Substitutions in a nanobody against a bacterial nucleotidyltransferase domain protein

The starting design is a nanobody (VHH) whose position on the target cannot be predicted with confidence. The target is a bacterial polymerase beta nucleotidyltransferase domain-containing protein, possibly a single domain of it. All structures and binding effects here are computed, and none comes from an experiment.

Target sequence: MDKSQALEKAIEYAALVSEKIKPQKIILYGSYVKGNWKEESDIDIAVIVNAIEGDFLDMEAMLYKLRRNIDDRIEPILLEENNDESGFLNEILEHGQIIYSA

Starting nanobody: EVQLVESGGGLVQPGGSLTLSCAASGFTFDTYMMAWYRQAPGKKRELVAAIFPNGNAFYMDSVKGRFTISRDNAKNSVYLQMNSLRAEDTAVYYCARFWVGRTSTRSWGQGTLVTVSS

The predicted pose of the binder on its target:
């Protein structure tokens, strides 16, 4: 799958996710942004929320369920805007491609 | 019934500009993400640009910096300003209501032809 097709799948996923929850940002990262993707590469998407309310595992399961309508190569992660002890959120914000911003 | 009617296509020289319009009816327009797609001869239909209800816009790399998507929720309309047109932009352009929920049906207009030729 080329980058153009991956971006289309990512924006379709962002539309579906933004309808179901109120994310702050949805960001494409990983190989499609770095330029080193392969045919079997995952579409790495960060879903950034202000706070995770309720059960984290239920929200993650919903994100994986939603990809079934679009493409099974979508790999979503759920991140809190105010919890970045590893620096991973900051790296995604600096180098990722913003698809949705509240 | 959902209706999407595109207009504004035509013949233009390389480097020229066109504005496409899409009139929408039959749904609650201001709650939906809208998009422009295009289909060149012999190619699959591809996303060009999308715009969320809050006005946040997304562009494919091939058009970023040259095209601008906008919406007017009071007029139930979506626009695509196309500048610095190139031969590879030649296609039928379609307005679309972005799919919400299931994958079974996406609403499309009839399309408007844009030809970029010297």

Residues are numbered sequentially along each chain, without an antibody numbering scheme. Every substitution is in the nanobody, and each mutant is compared with its parent, the best design up to that point.

What do Asn56Ile and Phe58Leu do in CDR2, the second binding loop? Predicted affinity falls, and the starting design remains the parent. A polar amide and an aromatic ring both become branched hydrocarbons, but neither design has a reliable pose to explain the loss.

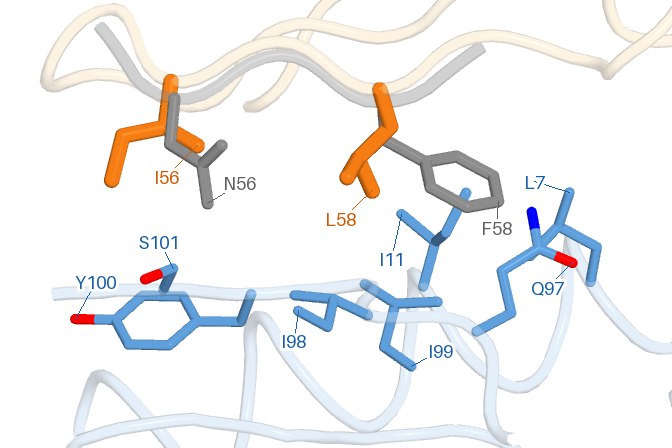
Asn56Ile and Phe58Leu, with old side chains in gray, new ones in orange, and target residues including Ile11, Ile99 and Ser101 in blue. Here and below, any dashes link polar atoms that lie close in one sampled model; the description keeps to bonds found in a majority of the models.

How does the nanobody fare with Met33Trp in CDR1 and Asn54Tyr in CDR2? This mutant underperforms in silico and is set aside. Both positions gain bulky aromatic rings, though what those rings touch is uncertain.

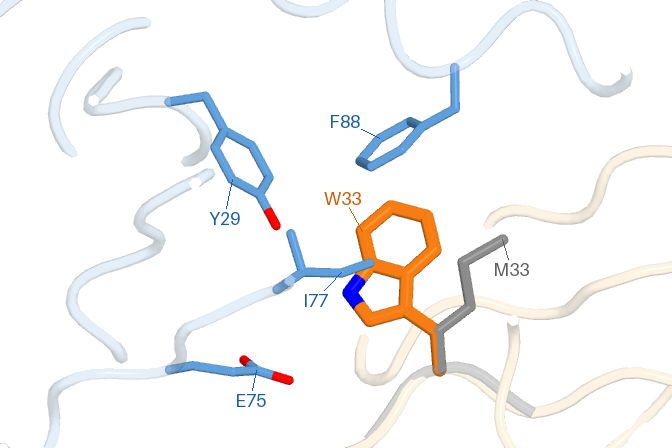
Met33Trp with target Tyr29, Glu75, Ile77 and Phe88, the parent overlaid on the mutant's pose.

What about Phe58His alone? Predicted binding is weaker, so the parent stays. Histidine offers a smaller, more polar ring, and the nanobody's placement remains unresolved.

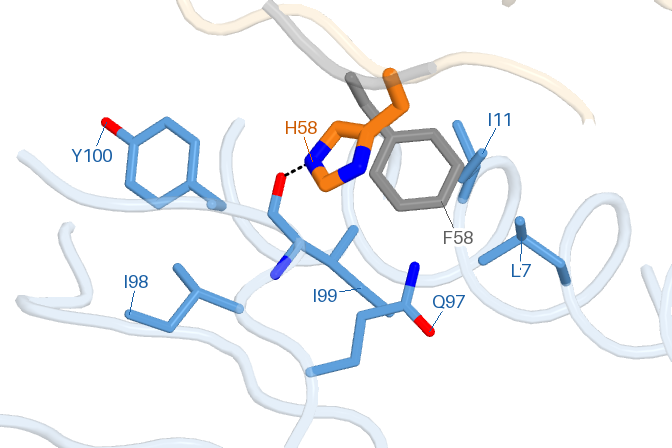
Phe58His with target residues including Leu7, Ile11 and Ile99.

What follows from Phe52Ile in CDR2 with Val100Arg in CDR3? Predicted affinity decreases, and neither is kept. One removes a ring and the other adds a long, positively charged side chain, and their effects cannot be separated.

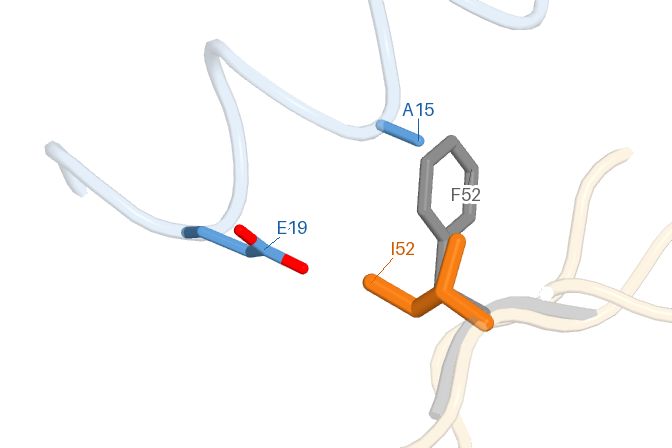
Phe52Ile with target Ala15 and Glu19, the parent overlaid on the mutant's pose.

How does Phe52Arg compare with the parent? It is predicted to bind more weakly and is dropped. Trading a hydrophobic ring for a charge may remove useful packing surface, but there is no dependable pose to confirm this.

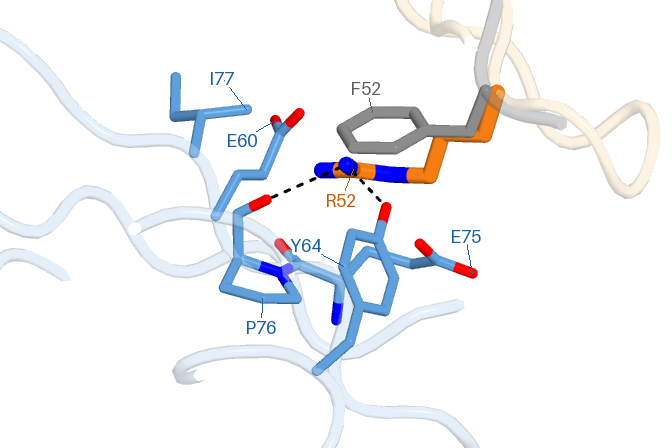
Phe52Arg with target residues including Glu60, Tyr64 and Glu75, the parent superimposed.

What happens with the neighbouring CDR2 substitutions Phe58Leu and Tyr59Arg? Predicted affinity is about the same, and the parent is retained. Replacing both aromatic rings has no clear net cost, yet the nanobody still finds no definite site.

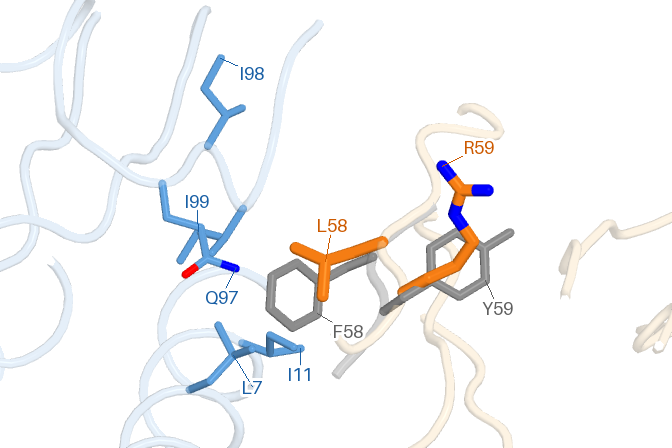
Phe58Leu and Tyr59Arg with target residues including Leu7, Ile11 and Ile99.

What is the effect of Phe52Met together with Gly101Met in CDR3? The mutant underperforms in silico and is not carried forward. Methionine is more flexible than phenylalanine and allows less backbone freedom than glycine, but the modelled placement is too uncertain to show whether either difference matters.

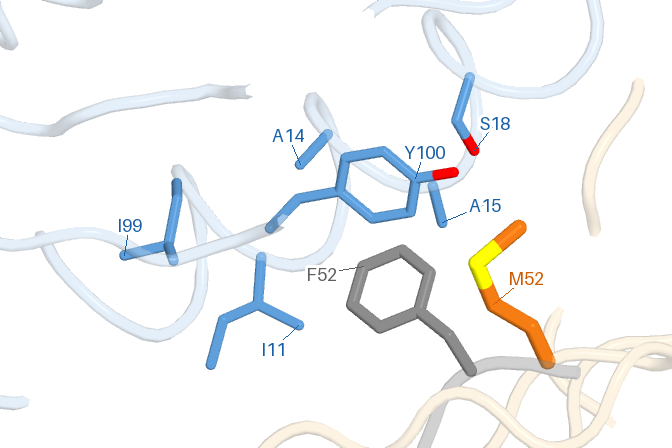
Phe52Met with target residues including Ala14, Ala15 and Tyr100.

And Phe52Asp by itself? Predicted affinity falls, leaving the parent in place. Since both a positive and a negative charge do worse than phenylalanine, this position probably prefers a hydrophobic side chain, although no trustworthy contacts are available for this mutant.

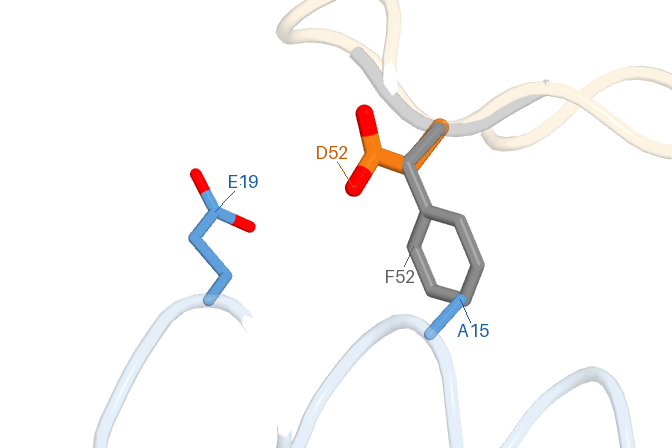
Phe52Asp with target Ala15 and Glu19, the parent superimposed.

What comes of Ala50Arg in CDR2 with Val100Ala? Predicted binding is weaker, and both are discarded. The first adds bulk and charge while the second trims a hydrophobic side chain. With the pose still unsettled, the cause is unknown.

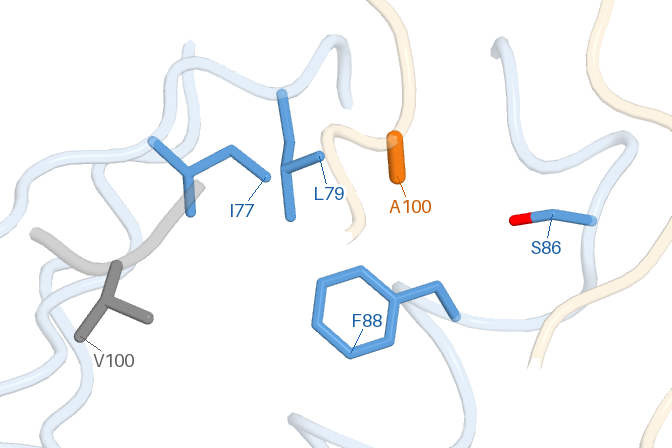
Val100Ala with target Ile77, Leu79, Ser86 and Phe88, the parent superimposed.

How does Phe58Asn fare alone? Predicted affinity rises sharply, and this mutant becomes the parent. Where the starting design has no well-defined position, the nanobody now does: its Asn58 rests against target Ile11 and Ile99 and hydrogen bonds to the backbone of Ile99.

Target Ile11 lies in a helix and Ile99 in a strand. A short amide can donate and accept hydrogen bonds, which suits the exposed backbone of a strand. That may explain why asparagine helps where phenylalanine and leucine, which lack such groups, give no stable pose. Histidine is polar too, so the amide's size and geometry probably matter as well.

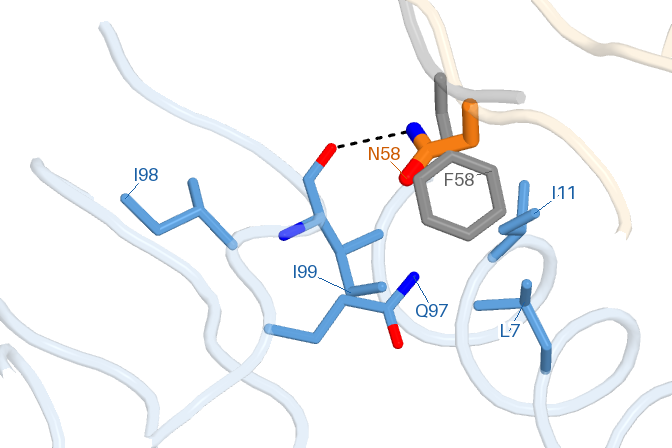
Phe58Asn with target Leu7, Ile11, Gln97, Ile98 and Ile99.

What do Phe52Trp, Asn54Met and Asn56Ile do to this parent? The mutant is predicted to bind far more weakly and is dropped. In the parent, Asn54 and Asn56 both hydrogen bond to the backbone of target Ser101. Their replacements cannot: Met54 only grazes target Tyr100, and Ile56 simply lies against target Ser101.

Nanobody Trp52 keeps phenylalanine's contacts with target Ala14, Ala15 and Tyr100, reaches Ser18, and exchanges packing on Ile99 for a hydrogen bond to its backbone. Nanobody Tyr37 also gains packing on target Glu8, and Asn58 a bond to the backbone of target Ile98. Losing the bonds to Ser101 plausibly outweighs these gains, though no substitution is isolated.

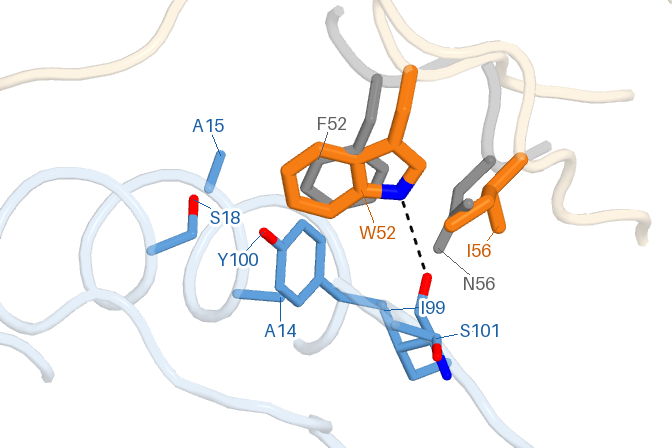
Phe52Trp and Asn56Ile with target residues including Ala15, Ser18, Tyr100 and Ser101.

What happens when Met33Thr is combined with Val100Phe and Arg106Lys in CDR3? Predicted affinity increases, and all three pass into the new parent. Nanobody Val100 has no consistent partner, whereas Phe100 spreads over target Glu12, Ala15, Leu16, Glu19 and Ile70. Arg106 only brushes target Glu12, while Lys106 forms salt bridges with both Glu8 and Glu12. Position 33 shifts its contact from target Ile11 to Ala15.

Elsewhere, nanobody Tyr37 and Phe52 gain packing on target Glu8 and Ile11 respectively, and the Gly101 backbone bonds to target Asn69. Better coverage of the helix and pairing with its acidic side chains are likely contributors, but the credit belongs to the set.

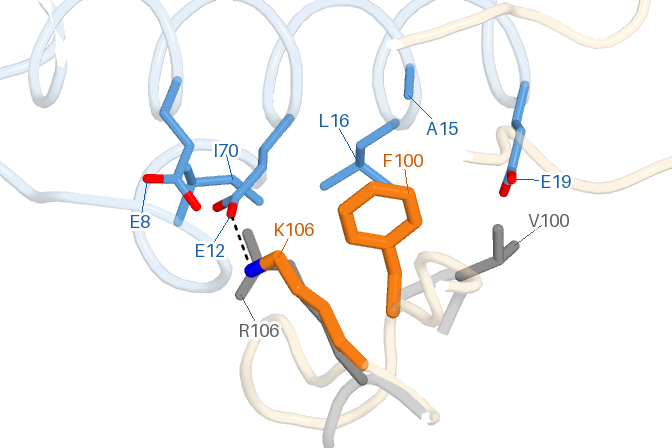
Val100Phe and Arg106Lys with target residues including Glu8, Glu12, Leu16 and Glu19, the parent superimposed.

What about Phe52Met with Lys106Arg? Predicted binding is much weaker, so the parent is unchanged. Met52 still meets target Ala14, Ala15 and Tyr100 but lacks the ring's contacts with Ile11 and Ile99. Arg106 keeps the salt bridge to target Glu12 and loses the one to Glu8.

Nanobody Tyr37 also loses its hydrogen bond and packing with target Glu8, and Phe98 comes off target Ile11. The hold on the helix appears to loosen broadly, and either substitution could be responsible.

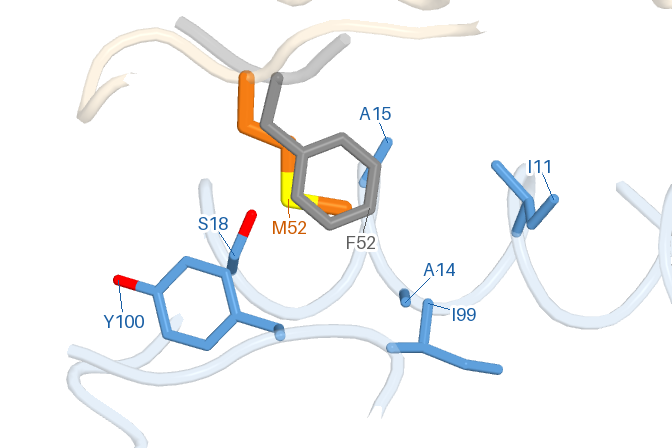
Phe52Met with target residues including Ile11, Ala15, Ile99 and Tyr100.

How does CDR3 respond to Trp99Asp and Phe100His? This mutant outperforms the parent in silico and takes its place. Nanobody Trp99 makes no lasting contact, and Asp99 just reaches target Glu19. His100 leans on that glutamate alone, giving up the rest of Phe100's footprint.

The surrounding loop changes partners. The nanobody's Gly101 backbone bonds to target Glu19 instead of Asn69, and Thr103 now sits against target Glu12 and hydrogen bonds to its backbone. Nanobody Thr33 loses its packing on target Ala15, and Ser104 loses a backbone-to-backbone bond with target Asn69. The substituted residues' own contacts do not explain the gain, which may come from the loop settling differently along the helix.

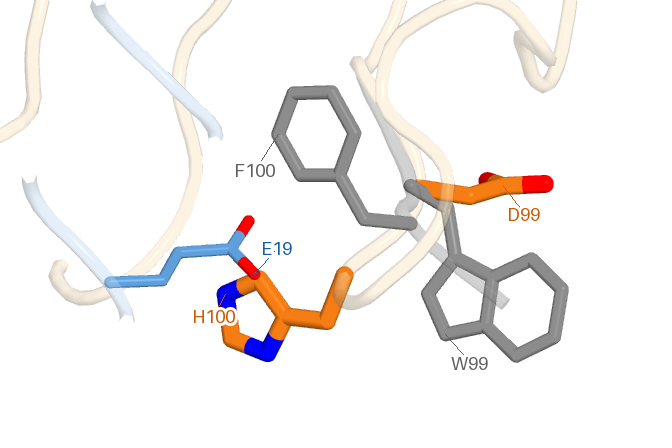
Trp99Asp and Phe100His with target Glu19, the parent overlaid on the mutant's pose.

What does Thr103Asp do in the same loop? Predicted affinity decreases, and threonine stays. Thr103 bonds to the backbone of target Glu12 and nestles against Glu12, Ala15 and Leu16, whereas Asp103 makes only a glancing contact with target Asn69. The backbone of nanobody Arg102 gains a bond to Asn69, but Phe52 loses its packing on target Ile11.

Aspartate has neither threonine's hydroxyl donor nor its methyl group, and its negative charge probably sits poorly beside a glutamate-rich helix.

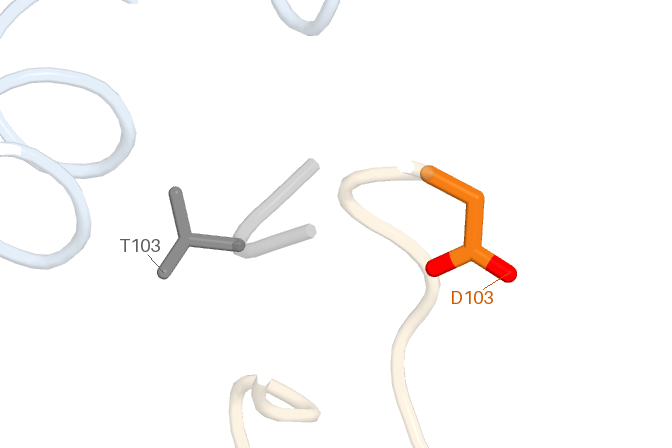
Thr103Asp with the parent superimposed and no target residue near enough to be drawn.

What results from Thr33Val, Asn54Tyr and Phe98Leu, one in each CDR? Predicted affinity falls steeply, and none is kept. Nanobody Tyr54 loses asparagine's bond to the backbone of target Ser101 and scarcely meets Tyr100. Leu98 only skims target Ile11 and Glu12, where Phe98 packs. Position 33 remains marginal, lightly touching target Ala15 and now Ile11.

Nanobody Ala50, Asn56 and Asp61 gain packing on target Ile11, Tyr100 and Lys3 respectively. However, Gly101 loses its bond to target Glu19, and Thr103 loses both its bond to Glu12 and its packing on Ala15. A poorer fit to both strand and helix may account for the drop, though the blame cannot be assigned to one substitution.

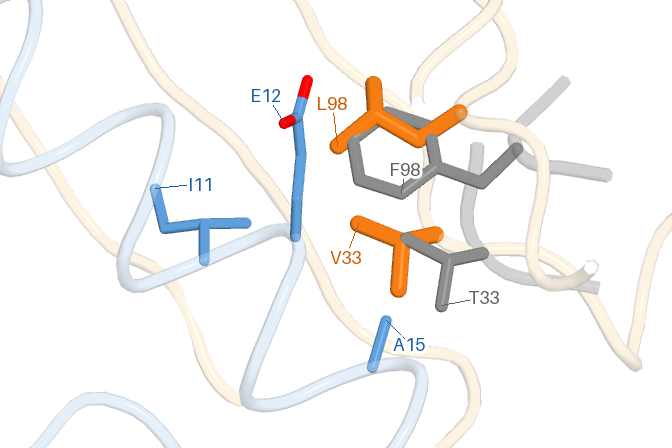
Phe98Leu and Thr33Val with target Ile11, Glu12 and Ala15.

The best design of the series differs from the start by Met33Thr, Phe58Asn, Trp99Asp, Val100His and Arg106Lys. It is predicted to bind far more tightly, with a confidently modelled interface.

Final nanobody: EVQLVESGGGLVQPGGSLTLSCAASGFTFDTYTMAWYRQAPGKKRELVAAIFPNGNANYMDSVKGRFTISRDNAKNSVYLQMNSLRAEDTAVYYCARFDHGRTSTKSWGQGTLVTVSS

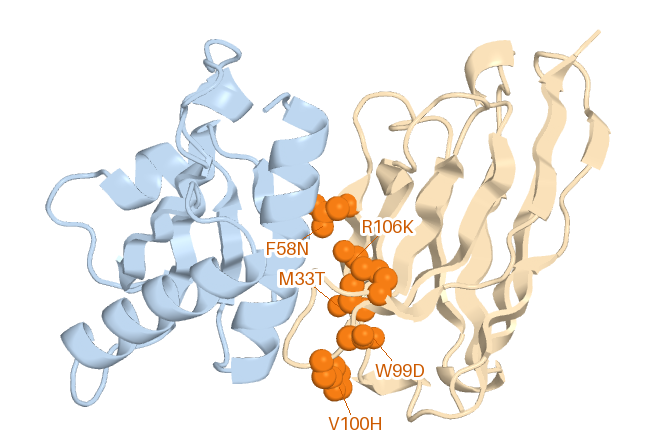
The final complex, with the target in pale blue, the nanobody in pale orange and side chains that differ from the start as orange spheres.

What does this target want from a binder? Along the target's strand, the predictions favor short amides that bond to backbone: nanobody Asn58 at target Ile99, and Asn54 and Asn56 at Ser101. The evidence is clearest for Asn58, since the others change only in combinations. They also favor hydrophobic rings, with nanobody Phe52 spanning helix and strand, and Phe98 against target Ile11 and Glu12.

Along the acidic helix, the favored design places Thr103 against target Glu12, Ala15 and Leu16, pairs Lys106 with Glu12, and brings His100 and the Gly101 backbone to Glu19. The nanobody's framework, not varied here, adds Tyr37 and Leu47 at target Glu8, Met60 at Ser4 and Leu7, and a salt bridge from Asp61 to Lys3.

The predictions argue against a charge at nanobody position 52, aspartate at 103, and a ring or leucine at 58. Less certainly, they disfavor hydrophobic or aromatic replacements for Asn54 and Asn56, and giving up phenylalanine at 52 or 98.